Student: What surface does this 72-residue minibinder cover on its target, an ArsR/SmtB family metalloregulator transcription factor from Actinomycetota?

Target: MTDSCELLCIDMEKAEGLRRARLEQPAAESVAALAAALGDPTRIALARALADGGELCVCDLSWIVERSEKLVSHHLRKMRTAGVARSRRDGKMVMYEITPAGRALLGVLVPAGEVHA

Starting binder: SNLEGMSKEEVVEYIKSLMSEYVLENGNEELAAAFEKAVDDDVEKNKDKDLSRHQIALQVIAIGMEILKANQ

Backbone model:
């Protein structure tokens, strides 16, 4: 003898409380896009390097994360498009830095004091 | 996480400060002021809810991103 239940065991009070506390769809889409920019181990390492070191060029970042400049440049452009990083030209070099939104996202995603490779 | 050593009020102020700077840089002072008011209103609206520190931080980030998106 078994109970047949498709949606009959929902805890309505708990479920309603969680529904009211959820991110609304437009906000969730915005945060998801930002989070996707850091959904890669290399991009997390790049973001930490920028947060701790300030403005850095592609060659500095390539050395720090031990990846080719081509790959690092690709990741930095994705981070820039998403709003996690920004760039400025300094003569012939392009300098990158983390944005305040990028710092905010790192604060959510990465535990304090974890800066190792 | 970076947030676990903070009170919920400290989380709001920390993330609000970062996102206010971001909104100012990518918008203007009027949008940054609107962002801060929207955060304060959201905090008041949700004061009786048991939101985690991470949920609070995500709400504040989302408010900032939406204000910039709506004004592009």
């Amino acid at each position: 003898m078994t109970d047949s239940c498709e949606l009959l065991c929902i805890d309505m009070e708990k479920a309603e409380g969680l529904r009211r506390a959820r991110l609304e769809q437009p906000a969730a889409e915005s945060v998801a896009a930002l989070a996707a920019a850091l959904g890669d181990p290399t991009r997390i390492a790049l973001a930490r390097a920028l947060a701790d070191g300030g403005e850095l060029c592609v060659c500095d970042l390539s050395w720090i994360v031990e990846r080719s400049e081509k790959l690092v440049s690709h990741h930095l452009r994705k981070m820039r498009t998403a709003g996690v990083a920004r760039s400025r030209r300094d003569g012939k070099m392009v300098m990158y830095e983390i944005t305040p939104a990028g710092r905010a996202l790192l604060g959510v995603l990465v535990p304090a004091g974890e800066v190792h490779a | 996480s970076n947030l676990e050593g903070m009170s919920k009020e400290e989380v709001v102020e920390y993330i609000k400060s970062l996102m206010s700077e971001y909104v100012l840089e990518n918008g203007n002072e009027e949008l940054a002021a609107a962002f801060e008011k929207a955060v304060d209103d959201d905090v008041e609206k949700n004061k009786d809810k048991d939101l985690s520190r991470h949920q609070i931080a995500l709400q504040v980030i989302a408010i900032g991103m939406e204000i910039l998106k709506a004004n592009q």

Tutor: A largely helical, nonpolar one. Binder helix 1 lies over target Pro100 to Ala104, while helix 3 reaches Leu23, Pro26, Ala27 and Val108. All structures and binding outcomes here are predictions, with no measurements behind them. Each mutant builds on the baseline, the best design so far.

Student: What's the binding verdict on histidine 54 to tyrosine with alanine 57 to methionine?

Tutor: Unfavorable: much weaker predicted binding. In helix 3, His54 hydrogen-bonds to the backbone of target Val108, which Ala57 grazes. The mutant cannot be placed confidently; perhaps two larger side chains crowd this spot.

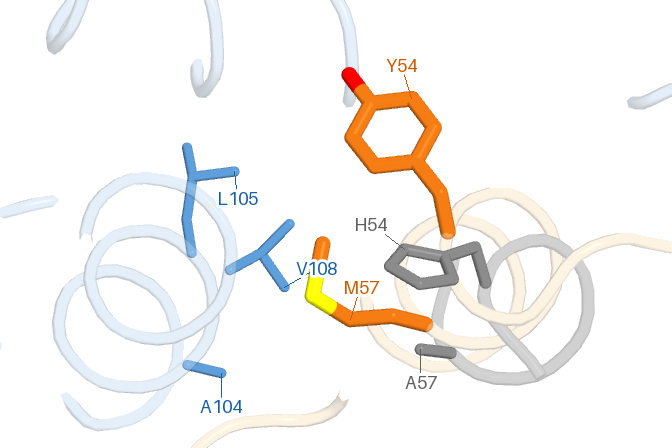
Histidine 54 to tyrosine and alanine 57 to methionine, old side chains gray and new orange, with target Ala104, Leu105 and Val108 in blue. Only one of the repeated predictions is pictured each time, with dashes for its possible hydrogen bonds; the text counts only contacts that most of the models share.

Student: How would you describe the impact of glutamate 25 to glutamine with histidine 54 to threonine?

Tutor: Positive, by prediction, making this the baseline. In helix 1, Gln25 replaces a salt bridge to target Arg86 with a hydrogen bond. Thr54 loses histidine's bond to target Val108 and only brushes it. These contacts don't explain the gain.

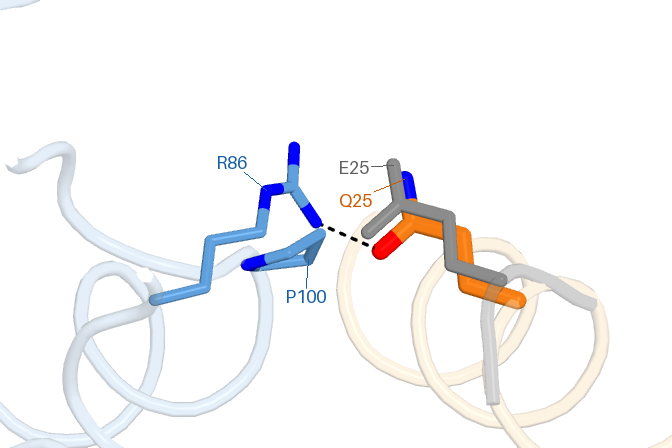
Glutamate 25 to glutamine, with target Arg86 and Pro100.

Student: How do lysine 49 to glycine and glutamate 66 to alanine affect the thermodynamic favorability of binding?

Tutor: It is predicted to fall sharply. Loop residue Lys49 skims target Ala21, and Glu66 in helix 3 rests on target Pro26. No reliable arrangement emerges afterward, possibly reflecting a floppier loop or lost packing.

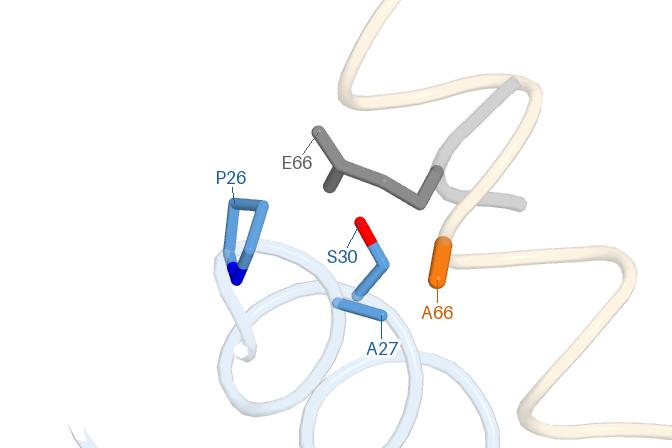
Glutamate 66 to alanine, with target Pro26, Ala27 and Ser30.

Student: Describe how the mutant with leucine 18 to aspartate and glutamate 21 to lysine binds compared with the baseline.

Tutor: Far more weakly, in the model. In helix 1, Leu18 lies against target Arg103 and Ala104, and Glu21 against Pro100. The new contacts are uncertain, but burying aspartate's charge in leucine's place could be costly.

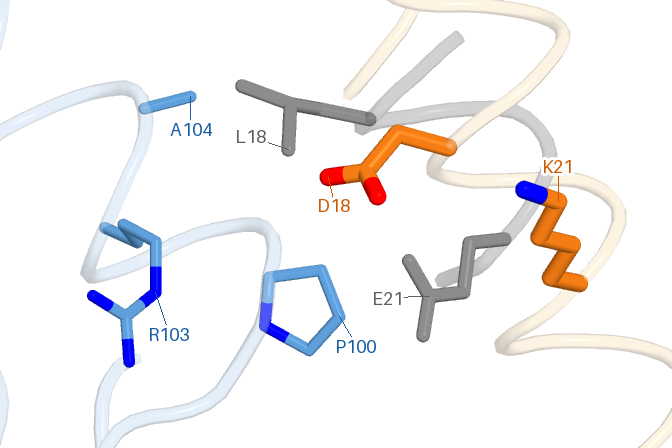
Leucine 18 to aspartate and glutamate 21 to lysine, with target Pro100, Arg103 and Ala104.

Student: Would leucine 18 to tryptophan with glutamine 59 to histidine disrupt binding?

Tutor: Yes, predicted binding weakens. Trp18 keeps leucine's partners and adds target Pro100. In helix 3, His59 settles against target Leu23, which glutamine only grazes, and hydrogen-bonds to the Ala21 backbone. The added contacts leave the loss unexplained.

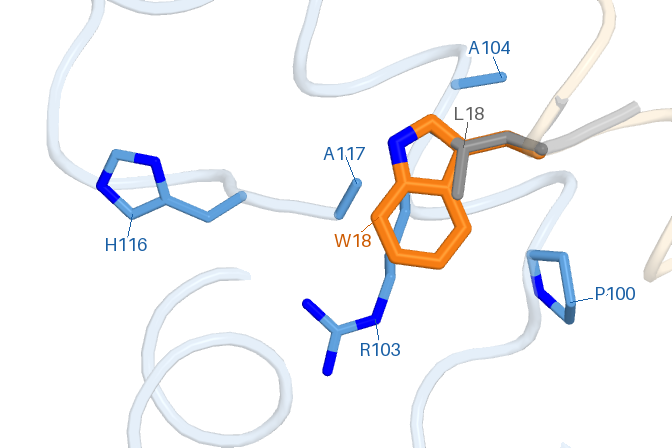
Leucine 18 to tryptophan, with target Pro100, Arg103 and Ala104.

Student: What's the verdict on alanine 62 to glutamate?

Tutor: Unfavorable: much weaker computed binding. Ala62 in helix 3 sits against target Ala27, and the mutant finds no convincing fit. A meeting of two methyl groups probably offers neither room nor a partner for a carboxylate.

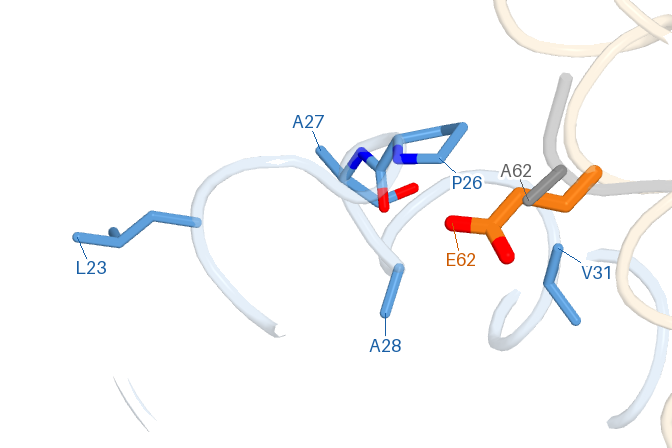
Alanine 62 to glutamate, with target Leu23, Ala27 and Val31.

Student: What impact does lysine 49 to isoleucine have?

Tutor: A positive one on predicted binding, so it joins the baseline. Where lysine hardly reaches target Ala21, Ile49 nestles against both Gly17 and Ala21. A branched hydrocarbon likely suits the surface these small residues leave open.

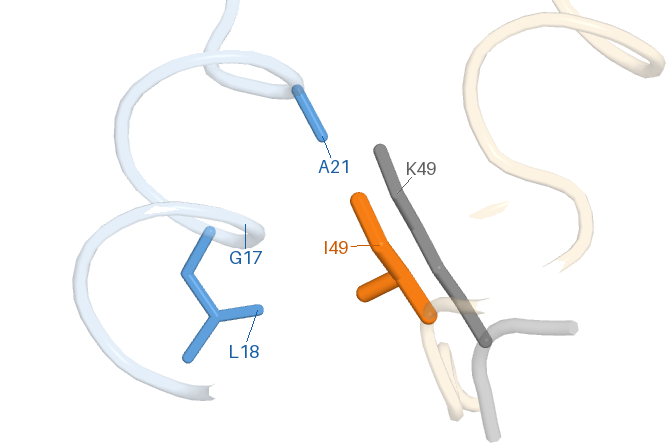
Lysine 49 to isoleucine, with target Gly17, Leu18 and Ala21.

Student: How does binding favorability respond to glutamate 4 to methionine with isoleucine 49 to threonine?

Tutor: It drops steeply in the prediction. Baseline loop residue Glu4 touches target Ala112, and Ile49 covers target Gly17 and Ala21. The mutant's placement is unresolved. Smaller, polar threonine may surrender that packing, though methionine could also be responsible.

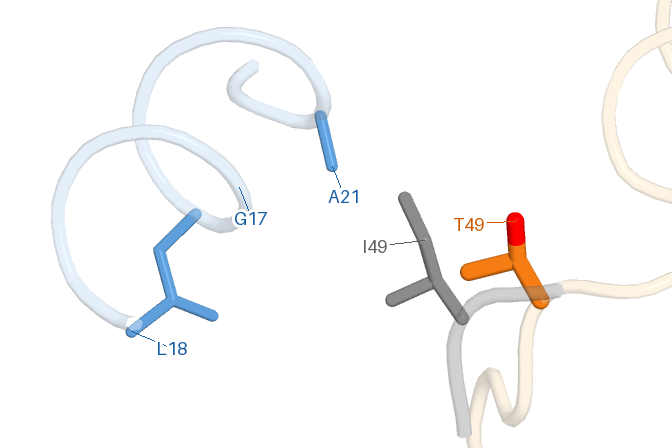
Isoleucine 49 to threonine, with target Gly17, Leu18 and Ala21.

Student: How does glutamate 4 to aspartate with glutamate 66 to isoleucine compare with the baseline?

Tutor: It is expected to bind more weakly. The shorter Asp4 loses steady contact with target Ala112, while Ile66 keeps target Pro26 and Ala27 but lacks glutamate's charge. Either could matter, even though Ile49 gains contact with target Arg20.

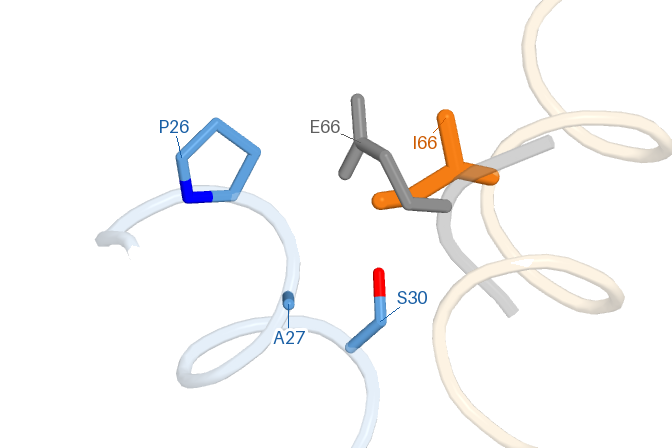
Glutamate 66 to isoleucine, with target Pro26, Ala27 and Ser30.

Student: Would leucine 18 to arginine with glutamine 59 to leucine disrupt binding?

Tutor: Yes, severely, according to the prediction, which yields no dependable complex. Arginine brings positive charge where Leu18 meets target Pro100, Arg103 and Ala104. Leucine's side chain cannot replace Gln59's hydrogen bond to the target's Ala21 backbone. Both are plausible causes.

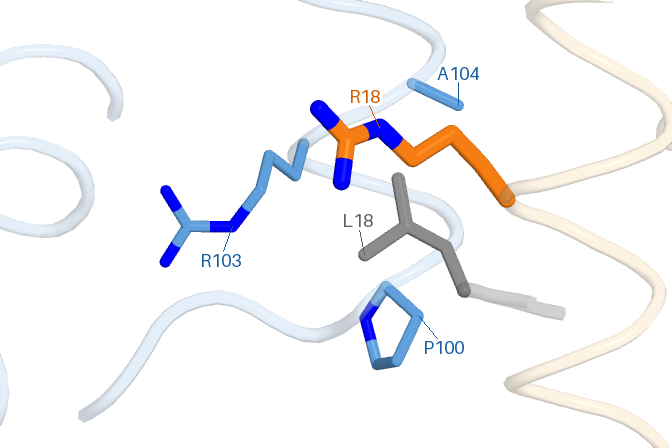
Leucine 18 to arginine, with target Pro100, Arg103 and Ala104.

Student: What's the binding verdict on asparagine 2 to tyrosine?

Tutor: Indifferent: no real predicted change, so the baseline stays. Either residue in this terminal loop leans on target Ala112, so the ring seems to add little. Binder Leu58 also loses contact with target Val108.

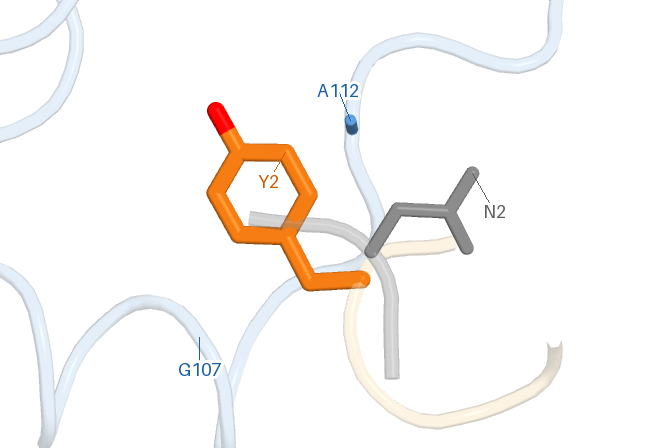
Asparagine 2 to tyrosine, with target Gly107 and Ala112.

Student: How would you describe the impact of asparagine 2 to tyrosine with leucine 3 to isoleucine?

Tutor: Positive, the model suggests, and both carry forward. Previously these positions only rest against target Gly107, Val108 and Ala112. Now Tyr2 makes backbone-to-backbone hydrogen bonds with target Gly107 and Val110, and Ile3 with Gly107. Binder Ser1 bonds to the backbone of target Val108, although binder Leu58 loses touch with it. Since tyrosine alone changes little, isoleucine appears decisive, alone or with tyrosine, perhaps because its branching favors an extended backbone.

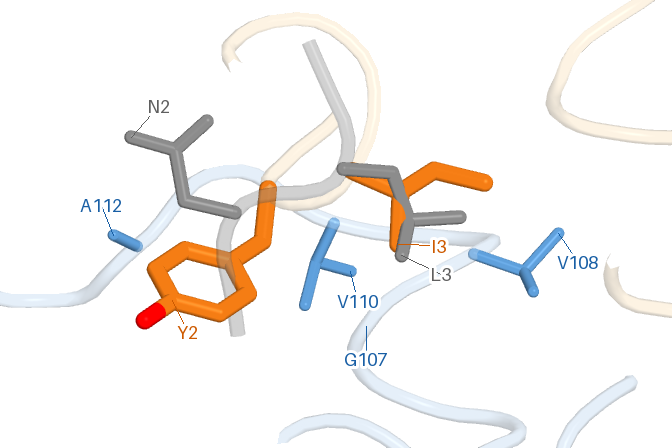
Asparagine 2 to tyrosine and leucine 3 to isoleucine, with target Gly107, Val108, Val110 and Ala112.

Student: How is binding favorability affected by glutamine 55 to leucine with glutamine 59 to lysine?

Tutor: It goes up in the prediction, giving a new baseline. In helix 3, Gln55 has no steady partner, whereas Leu55 reaches target Leu23, as binder Leu58 now does. Lys59 keeps the bond to the target's Ala21 backbone and also lies against Leu23. Enclosing that leucine probably helps, though neither substitution is tested alone.

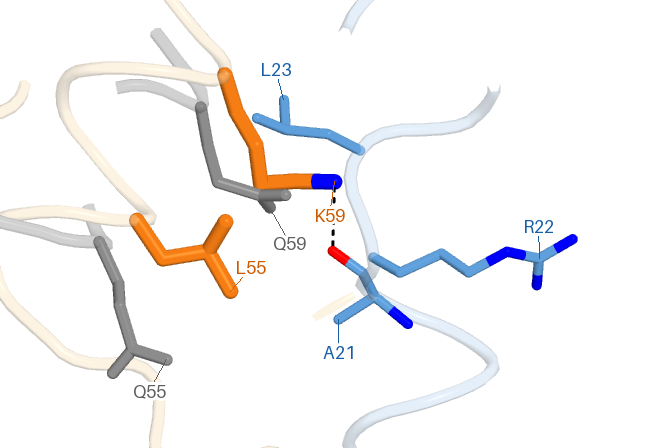
Glutamine 55 to leucine and glutamine 59 to lysine, with target Ala21, Arg22 and Leu23.

Student: Describe how the mutant with glutamate 21 to arginine and glutamate 66 to tyrosine binds.

Tutor: Far more weakly than the baseline, as computed. Arg21 still meets target Pro100, and Tyr66 keeps target Pro26 but loses glutamate's hydrogen bond to Ser30. Binder Leu58 leaves target Leu23, while helix 3 gains contacts with target Ser30 and Val31. The losses may outweigh the gains, or the altered charge may hurt.

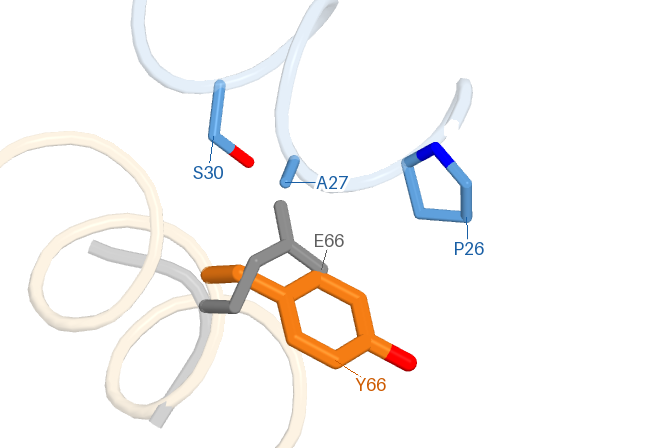
Glutamate 66 to tyrosine, with target Pro26, Ala27 and Ser30.

Student: Would isoleucine 15 to tryptophan with threonine 54 to phenylalanine disrupt binding?

Tutor: Yes, predicted binding suffers greatly. Ile15 in helix 1 rests on target Ala104, and Thr54 brushes target Val108. With two aromatic rings there, no trustworthy placement appears, suggesting too little room for one or both.

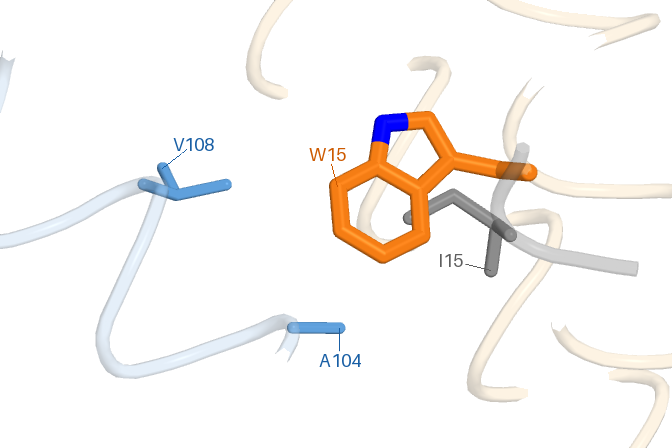
Isoleucine 15 to tryptophan, with target Ala104 and Val108.

Student: What's the verdict on isoleucine 61 to leucine with glutamate 66 to aspartate?

Tutor: Unfavorable: weaker predicted binding. In helix 3, Leu61 trades isoleucine's packing against target Ala104 for scattered glancing contacts. Shorter Asp66 loses the bond to target Ser30 and only skims Pro26, and binder Leu55 leaves target Leu23. Shape and reach seem to matter even when chemistry is conserved.

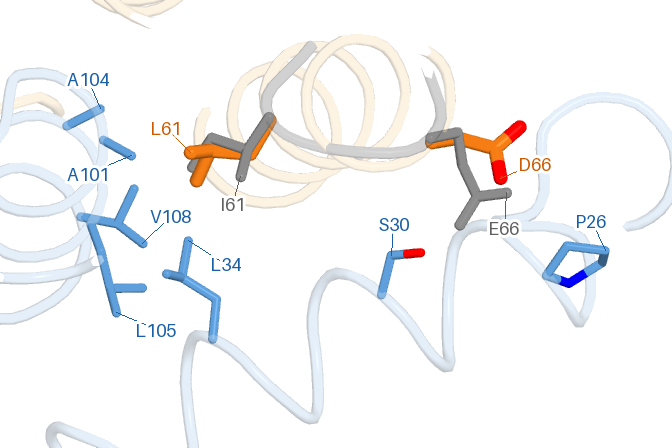
Isoleucine 61 to leucine and glutamate 66 to aspartate, with target residues including Pro26, Ser30 and Ala104.

Student: Which design is best overall?

Tutor: The one carrying Tyr2, Ile3, Gln25, Ile49, Thr54, Leu55 and Lys59. It is predicted to bind far better than the start, with a confidently modelled interface.

Final binder: SYIEGMSKEEVVEYIKSLMSEYVLQNGNEELAAAFEKAVDDDVEKNKDIDLSRTLIALKVIAIGMEILKANQ

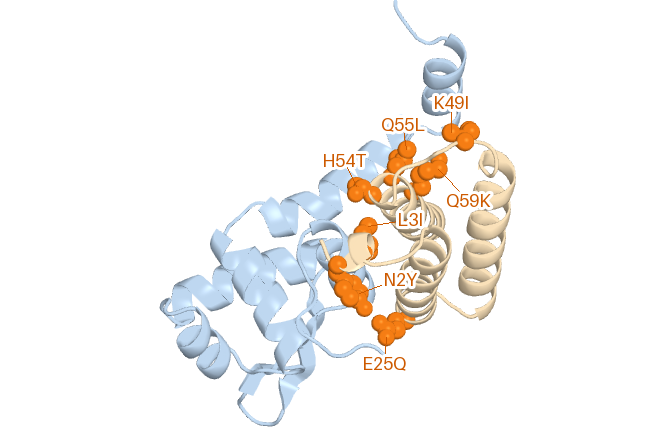
The final complex, target pale blue and binder pale orange, with side chains that differ from the start as orange spheres.

Student: What does this target want from a binder?

Tutor: The predictions favor snug nonpolar packing. Binder Ile15, Leu18, Met19, Tyr22 and Ile61 cover the target's Pro100 to Ala104 patch. Binder Ile49 covers target Gly17 and Ala21, binder Leu55, Leu58 and Lys59 surround target Leu23, and small Ala62 faces target Ala27.

They also favor hydrogen bonds around that packing: from the binder's first three residues to the target backbone near Gly107, and from binder Tyr22, Gln25, Lys59 and Glu66 to target Gly83, Arg86, Ala21 and Ser30, respectively.

They argue most directly against glutamate at binder position 62. Large aromatics at 15 or 54, charge or extra bulk at 18, and replacing Glu21 or Glu66 also look unfavorable, though that evidence comes only from paired substitutions.